Stepwise mutation of a nanobody against a bacterial nucleotidyl transferase domain

The target was a bacterial polymerase nucleotidyl transferase domain-containing protein: MKITKDKNLKIFIDQLRKHFGRNLKKIILFGSRARGDYTDDSDYDFILIFDEVTPQIKNKLDGLCLEMLLEHEMVISDFALTEEDLERKRYEPFIMNAKREGVLL

The starting nanobody, numbered sequentially like the target, was: QVQLAETGGGLVQPGGARTLSCAASESDLSSYMVGWYRQAPGKPRELVAEIFIVGGLFYGDSLKGRFTISRDNAANTVNLQMNNLAPEDTALYYCNALRYVDGERQEYWGQGTQVTVSS

Computed backbone of the complex, before any changes:
Amino acid sequence: MKITKDKNLKIFIDQLRKHFGRNLKKIILFGSRARGDYTDDSDYDFILIFDEVTPQIKNKLDGLCLEMLLEHEMVISDFALTEEDLERKRYEPFIMNAKREGVLL
Amino acid sequence: QVQLAETGGGLVQPGGARTLSCAASESDLSSYMVGWYRQAPGKPRELVAEIFIVGGLFYGDSLKGRFTISRDNAANTVNLQMNNLAPEDTALYYCNALRYVDGERQEYWGQGTQVTVSS
Repeated sequence: MKITKDKNLKIFIDQLRKHFGRNLKKIILFGSRARGDYTDDSDYDFILIFDEVTPQIKNKLDGLCLEMLLEHEMVISDFALTEEDLERKRYEPFIMNAKREGVLL
Repeated sequence: QVQLAETGGGLVQPGGARTLSCAASESDLSSYMVGWYRQAPGKPRELVAEIFIVGGLFYGDSLKGRFTISRDNAANTVNLQMNNLAPEDTALYYCNALRYVDGERQEYWGQGTQVTVSS
């Protein structure tokens, strides 16, 4: 299924933009959902780039992910990072995978 | 058609308290994400508090624990308890109800209730 036709992905993106506004700079989908080799039960893997990552941001994100799971059966695995974090972690496997296969949303 | 009505606004002295109530017609608020927003003159609308369908709570960063959002399912309302009010809290307060049905966004806004804190 193309990313643009995924109803749950569209809901999550809408909610991310609503709750985080300008603090959220980039939404990157990676993993099987980005490659196209997923099953219906596959997680959605995200790197989310914020200006800053605070406990309040993490709490809001956790609450949103729980809402998506319980109301929409969407399982989300996310990494909340700053641009500085992204550069510091540039050789970690998940970052290298996201650079190779990631879809910027 | 869902209609939202805010009540509880008015004039209050600094340090005072108010409870705002959002009531819905034609639908159960328990099936919506419900948020309280506010807009002061010349400022953008900002989220004050939100309660998710599954019960998660969000509060705006500037509130410092003075406000509490809660559901009253028996009354079909979502309430905002505001304590220790200051002139900076003067604004038009709006209720928002949002859900997704088959991927389609359903969003409703109330007309707002004015809270004025005397200076």

All structures and binding outcomes described here were computed, and none was measured experimentally.

1. Aspartate in place of Tyr59, with leucine in place of Gly103, was expected to weaken the nanobody's binding greatly. Tyr59 in CDR2 had only grazed target Lys60, and Gly103 in CDR3 had brushed target Lys7 and Ile11. The variant had no reliable binding position, a loss these faint contacts did not explain.

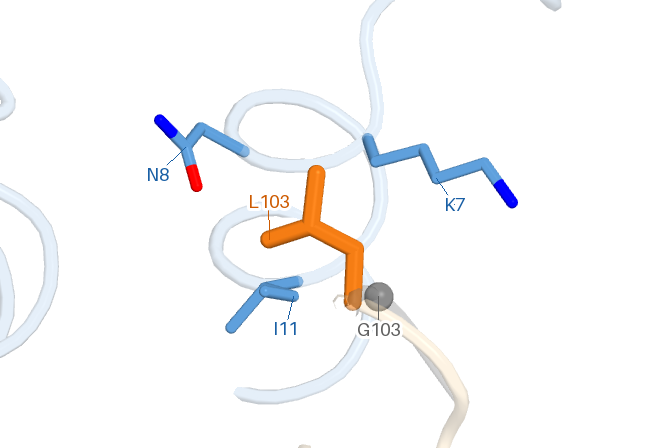
Leucine (orange) in place of Gly103 (gray), with target Lys7, Asn8 and Ile11 (blue). Throughout, dashed lines are the polar contacts of just the one model drawn; a bond that most other predictions lack is treated as absent in the text.

2. Valine in place of Ile53 and isoleucine in place of Arg105 produced much weaker predicted binding. Ile53 in CDR2 had rested against target Glu67 and Glu71, while Arg105 in CDR3 had formed a salt bridge with target Asp14. No convincing complex emerged, possibly because of reduced packing, the missing charge, or both.

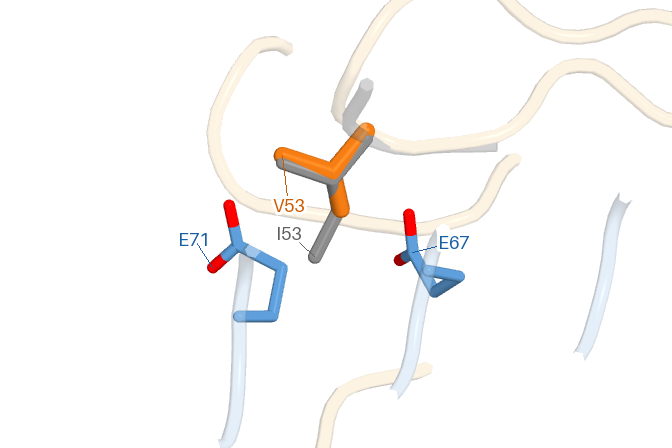
Valine in place of Ile53, overlaid on the earlier pose beside target Glu67 and Glu71.

3. With glutamate in place of Asp102 and asparagine in place of Arg105, the modelled interaction was severely undermined. The original CDR3 residues had formed salt bridges with target Lys7 and Asp14, respectively. Glutamate kept the charge but lengthened the side chain, whereas asparagine was neutral; either might explain why the variant could not be placed reliably.

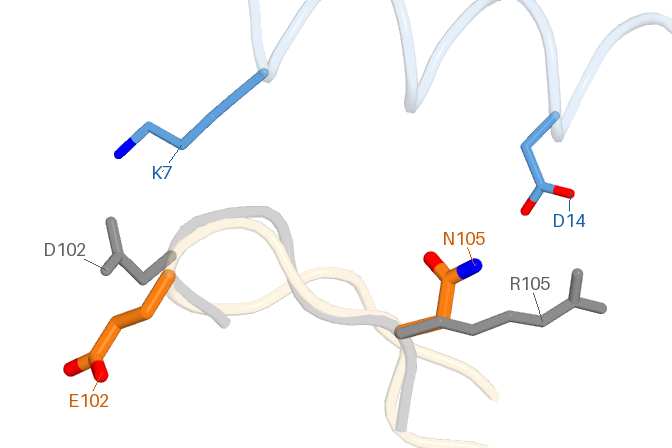
Glutamate at 102 and asparagine at 105, overlaid on the earlier pose beside target Lys7 and Asp14.

4. For the design with lysine in place of Tyr100 and methionine in place of Asp102, predicted affinity decreased sharply. Tyr100 in CDR3 had lain against target Ile11 and Gln15 and hydrogen-bonded to Asp14 and Gln15. The mutations removed both this ring and the charge paired with target Lys7, and no dependable pose remained.

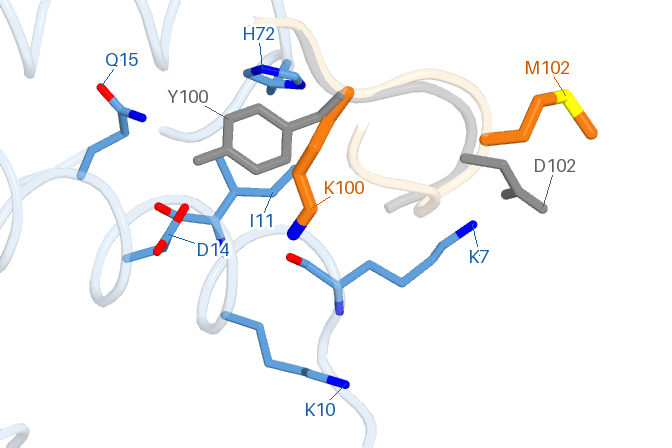
Lysine at 100 and methionine at 102, overlaid on the earlier pose beside target Lys7, Ile11, Asp14 and Gln15.

5. The binder bearing tyrosine in place of Ile53 was predicted to engage the target far less tightly than the incumbent, the best design so far and still the starting sequence. Ile53 had combined its packing with a backbone hydrogen bond to target Glu67. The variant found no clear position, suggesting that a bulky ring fitted poorly there.

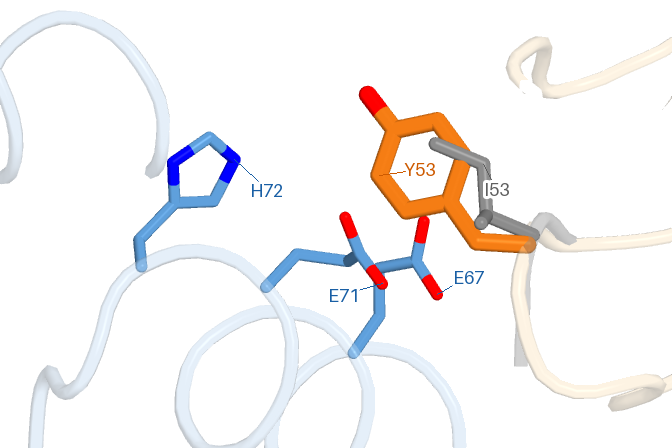
Tyrosine in place of Ile53, overlaid on the earlier pose beside target Glu67, Glu71 and His72.

6. Glycine in place of Ser31, isoleucine in place of Met33 and leucine in place of Gly56 were together expected to improve binding, and all were carried forward. In CDR1, position 31 made no lasting contact before or after, and Ile33 only skimmed target Gln15 and Lys18, where Met33 had leaned on Gln15. In CDR2, Leu56 reached target Leu66 and Glu67, which glycine had not. Nearby, binder Phe58 gained target Gly63 and Leu64, binder Phe52 exchanged target His19 and Gly63 for Gln15, and binder Ile53 lost its backbone hydrogen bond. Added nonpolar contact may have helped, but no mutation was tested alone.

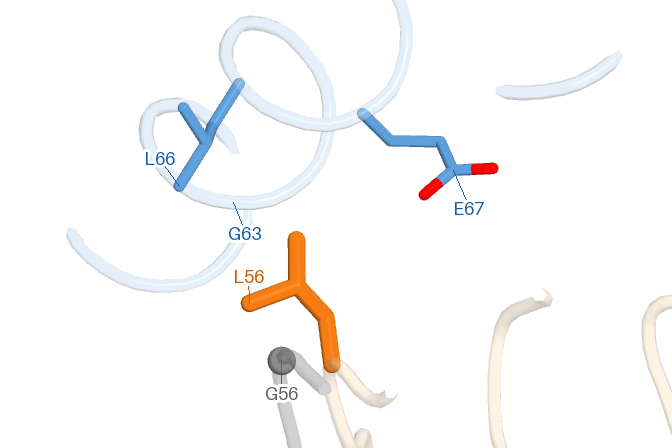
Leucine in place of Gly56, with target Gly63, Leu66 and Glu67.

7. Glutamine in place of Phe52 and lysine in place of Arg105 produced far weaker computed binding. Phe52 in CDR2 had covered target Gln15, Leu64 and Glu67, and Arg105 had paired with target Asp14. No credible complex formed. Glutamine lacked the broad nonpolar face, and lysine, although positive, may not have reproduced arginine's geometry.

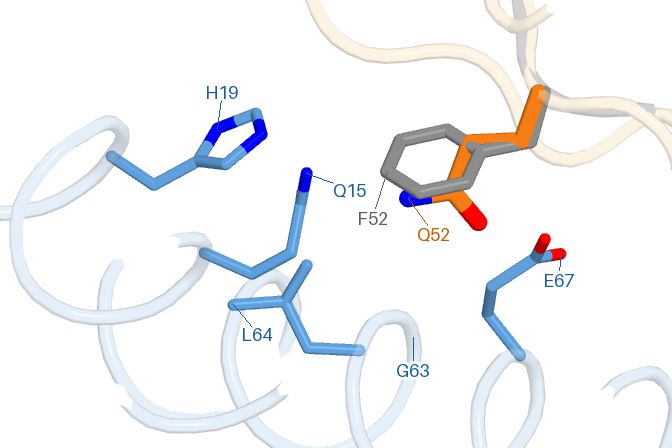
Glutamine in place of Phe52, overlaid on the earlier pose beside target Gln15, Leu64 and Glu67.

8. With threonine in place of Ile33, tyrosine in place of Phe58 and lysine in place of Tyr100, the predicted interaction was badly undermined. Ile33 had made little contact, but Phe58 had met target His19, Lys60, Gly63 and Leu64, and Tyr100 had hydrogen-bonded to target Asp14 and Gln15. With every CDR altered and the pose uncertain, the cause could not be isolated.

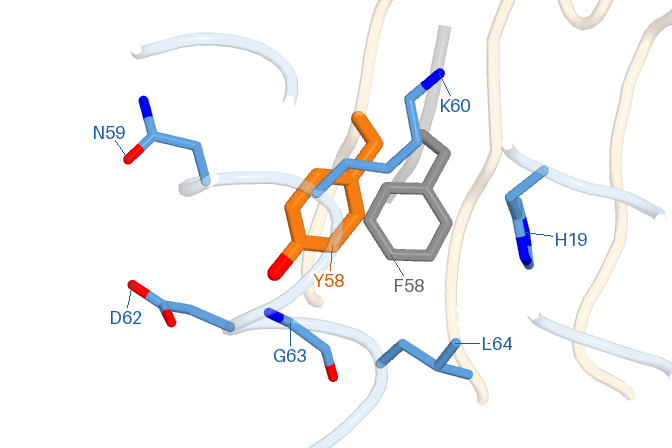
Tyrosine in place of Phe58, with target His19, Lys60, Gly63 and Leu64.

9. For the design with leucine in place of Ile33, predicted affinity increased, and it became the incumbent. Leu33 settled against target Lys18, which isoleucine had only brushed. Binder Tyr37, in the framework, gained a hydrogen bond to that lysine, while binder Glu50 moved its salt bridge from target Lys18 to Lys60. Binder Phe52 traded target Gln15 for His19, and binder Leu56 left target Leu66. Since the two side chains are isomers, the benefit probably came from shape, with the branch point farther from the backbone.

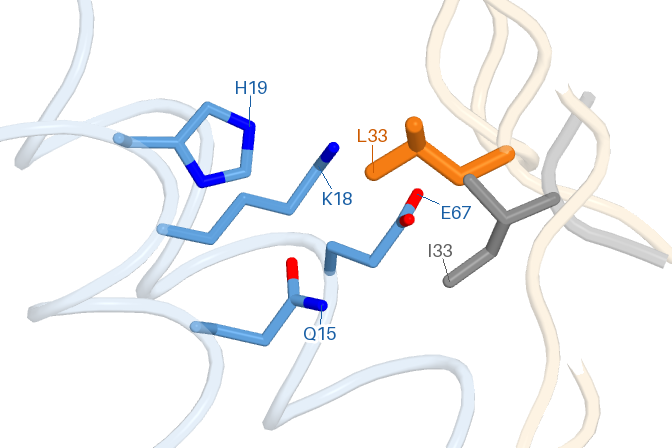
Leucine in place of Ile33, with target Gln15, Lys18 and His19.

10. The binder bearing proline in place of Leu33 and arginine in place of Tyr100 was modelled to engage far less tightly than the incumbent. Leu33 had contacted target Lys18, and Tyr100 target Ile11, Asp14 and Gln15; the variant had no trustworthy pose. Proline may have strained the backbone, and arginine may have substituted poorly for the ring.

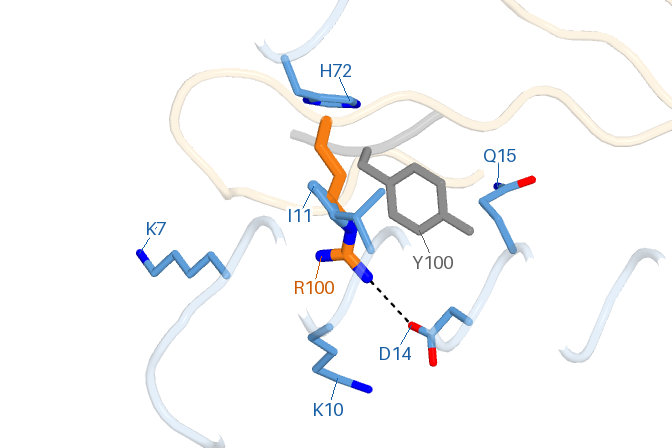
Arginine in place of Tyr100, with target Ile11, Asp14 and Gln15.

11. Glutamate in place of Phe58 and tryptophan in place of Tyr100 were expected to weaken binding greatly. Phe58 had lain on target Asn59 and Lys60, and Tyr100 on the helix bearing target Asp14. The nanobody now sat differently, with Glu58 salt-bridged to target Arg90 and Lys99, and Trp100 against target Arg35 and Glu101, hydrogen-bonding to the backbone of target Arg100. These contacts evidently did not compensate for those lost.

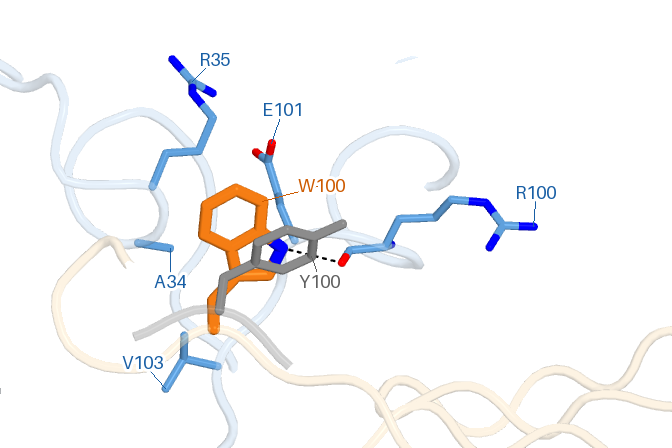
Tryptophan in place of Tyr100, with the old binder overlaid on the new pose beside target Arg35, Arg100 and Glu101.

12. Valine in place of Phe52, serine in place of Ile53 and arginine in place of Leu98 produced much weaker predicted binding, without a well-defined complex. The first two mutations shrank side chains that had packed around target Glu67. The third put a positive charge where Leu98 in CDR3 had touched target Lys18, possibly adding repulsion.

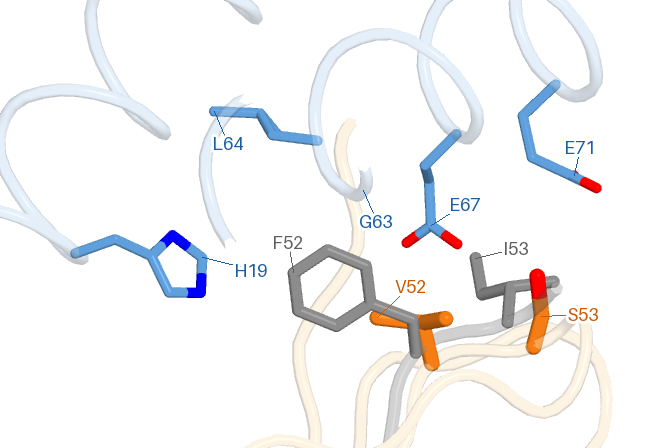
Valine at 52 and serine at 53, overlaid on the earlier pose beside target His19, Leu64, Glu67 and Glu71.

13. With tyrosine in place of Leu98, the computed interaction was undermined. Tyr98 kept the contact with target Lys18 and added a hydrogen bond to target Gln15, while binder Phe58 gained target His19. However, binder Glu50 lost its salt bridge, Ile53 its backbone hydrogen bond, and Phe52 its contact with target Gly63. The larger residue apparently gained locally at the expense of CDR2.

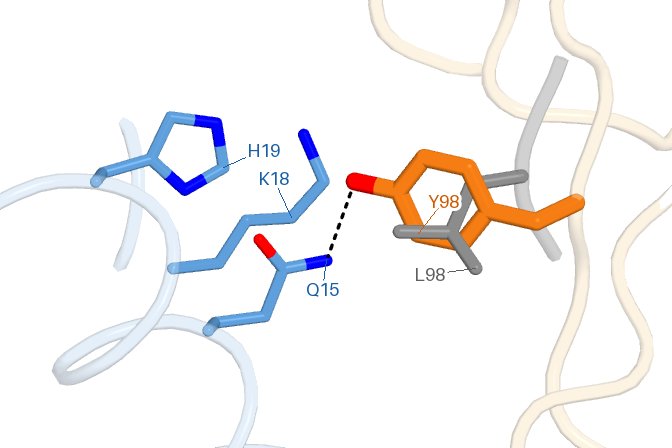
Tyrosine in place of Leu98, with target Gln15, Lys18 and His19.

14. For the design with isoleucine in place of Phe58 and arginine in place of Asp102, predicted affinity fell steeply. Phe58 had contacted target Asn59 and Lys60, while Asp102 had only just reached target Lys7. Losing the flat ring, or bringing like charges together, could explain why no reliable pose appeared.

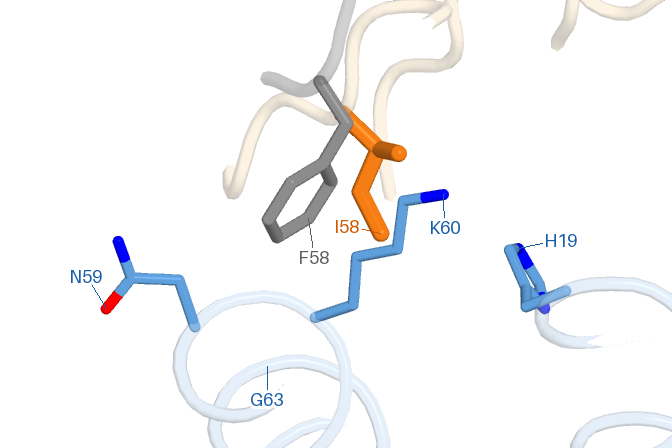
Isoleucine in place of Phe58, with target His19, Asn59 and Lys60.

15. The binder bearing arginine in place of Tyr100 and glutamine in place of Arg105 was predicted to engage much less tightly than the incumbent. Both original residues had held target Asp14, by hydrogen bond and salt bridge respectively. The variant's position was unresolved, suggesting that a positive charge at 100 could not replace this arrangement.

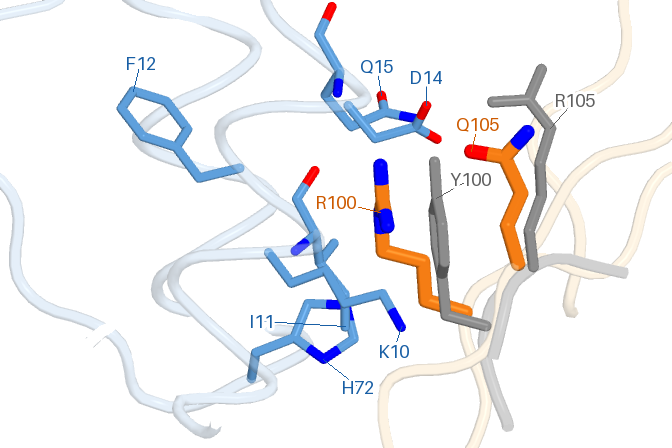
Arginine at 100 and glutamine at 105, overlaid on the earlier pose beside target Ile11, Asp14 and Gln15.

16. Isoleucine in place of Val54 and lysine in place of Leu57 were expected to improve binding, and both were kept. Val54 in CDR2 had touched target Glu67 and Leu70, with a backbone hydrogen bond to Glu67. Ile54 retained these contacts and extended to target Leu66 and Glu71. Position 57 made no persistent contact in either form, so fuller packing was a plausible explanation, although the mutations were not separated.

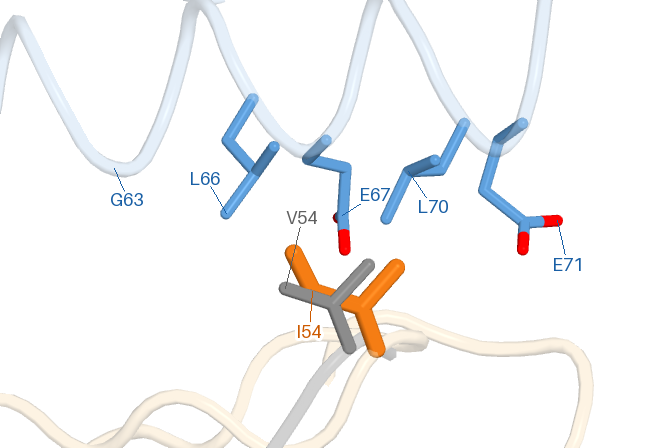
Isoleucine in place of Val54, with target Leu66, Glu67, Leu70 and Glu71.

17. Arginine in place of Leu33 produced far weaker modelled binding. Leucine had rested on target Lys18, whereas the variant could not be positioned with confidence. A long, positive side chain probably crowded or repelled that lysine.

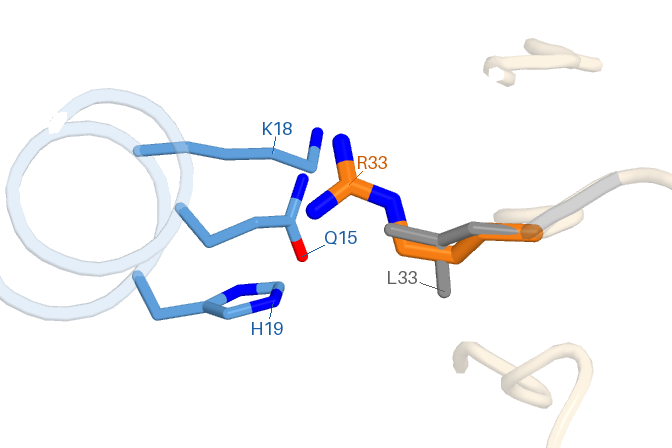
Arginine in place of Leu33, overlaid on the earlier pose beside target Gln15, Lys18 and His19.

18. With asparagine in place of Glu50 and arginine in place of Ile54, the predicted interaction was severely undermined. Glu50 had paired with target Lys60, and Ile54 had lain against target Leu66 and Leu70. Despite the target glutamates near position 54, no convincing complex emerged, perhaps because the salt bridge was lost or the leucines needed a nonpolar partner.

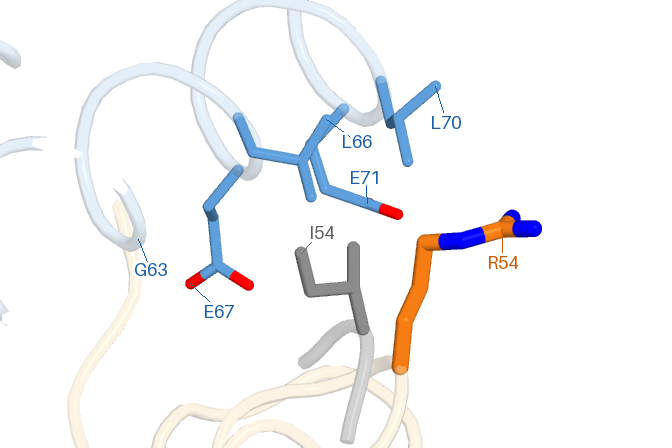
Arginine in place of Ile54, overlaid on the earlier pose beside target Leu66, Glu67, Leu70 and Glu71.

Design 16 was the best overall, carrying Gly31, Leu33, Ile54, Leu56 and Lys57. Its interface was modelled with confidence, and it was predicted to bind far better than the starting nanobody.

Its sequence was: QVQLAETGGGLVQPGGARTLSCAASESDLSGYLVGWYRQAPGKPRELVAEIFIIGLKFYGDSLKGRFTISRDNAANTVNLQMNNLAPEDTALYYCNALRYVDGERQEYWGQGTQVTVSS

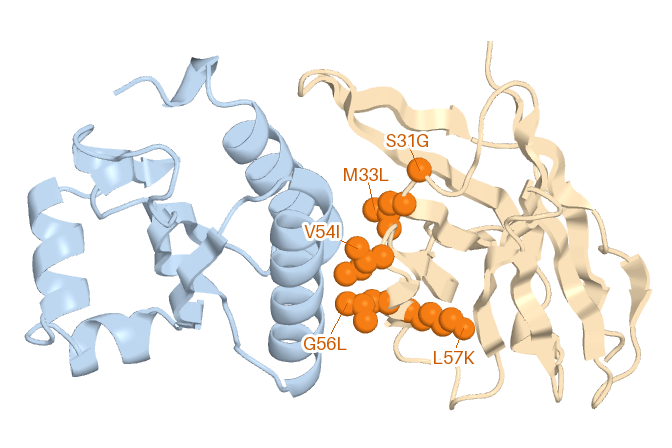
The final complex, with the target pale blue, the binder pale orange and side chains differing from the start as orange spheres.

The predictions favored nonpolar packing on the target's helices, flanked by complementary charges. In CDR2, this meant phenylalanines at 52 and 58 and aliphatic residues at 53, 54 and 56, lying along target Asn59 to Glu71, with backbone hydrogen bonds to target Glu67 and binder Glu50 opposite target Lys60. Target Lys18 was best served by binder leucines at 33 and 98 and a hydrogen bond from Tyr37. In CDR3, the favored arrangement set Tyr100 against target Ile11, Asp14 and Gln15, and paired binder Asp102, Glu104 and Arg105 with target Lys7, Lys10 and Asp14, respectively.

Single mutations argued against arginine at 33 and tyrosine at 53 or 98. Every design that replaced binder Glu50, Phe52, Phe58, Tyr100, Asp102 or Arg105 was also predicted to bind far worse, so the predictions favored keeping them, although each was changed only alongside other residues.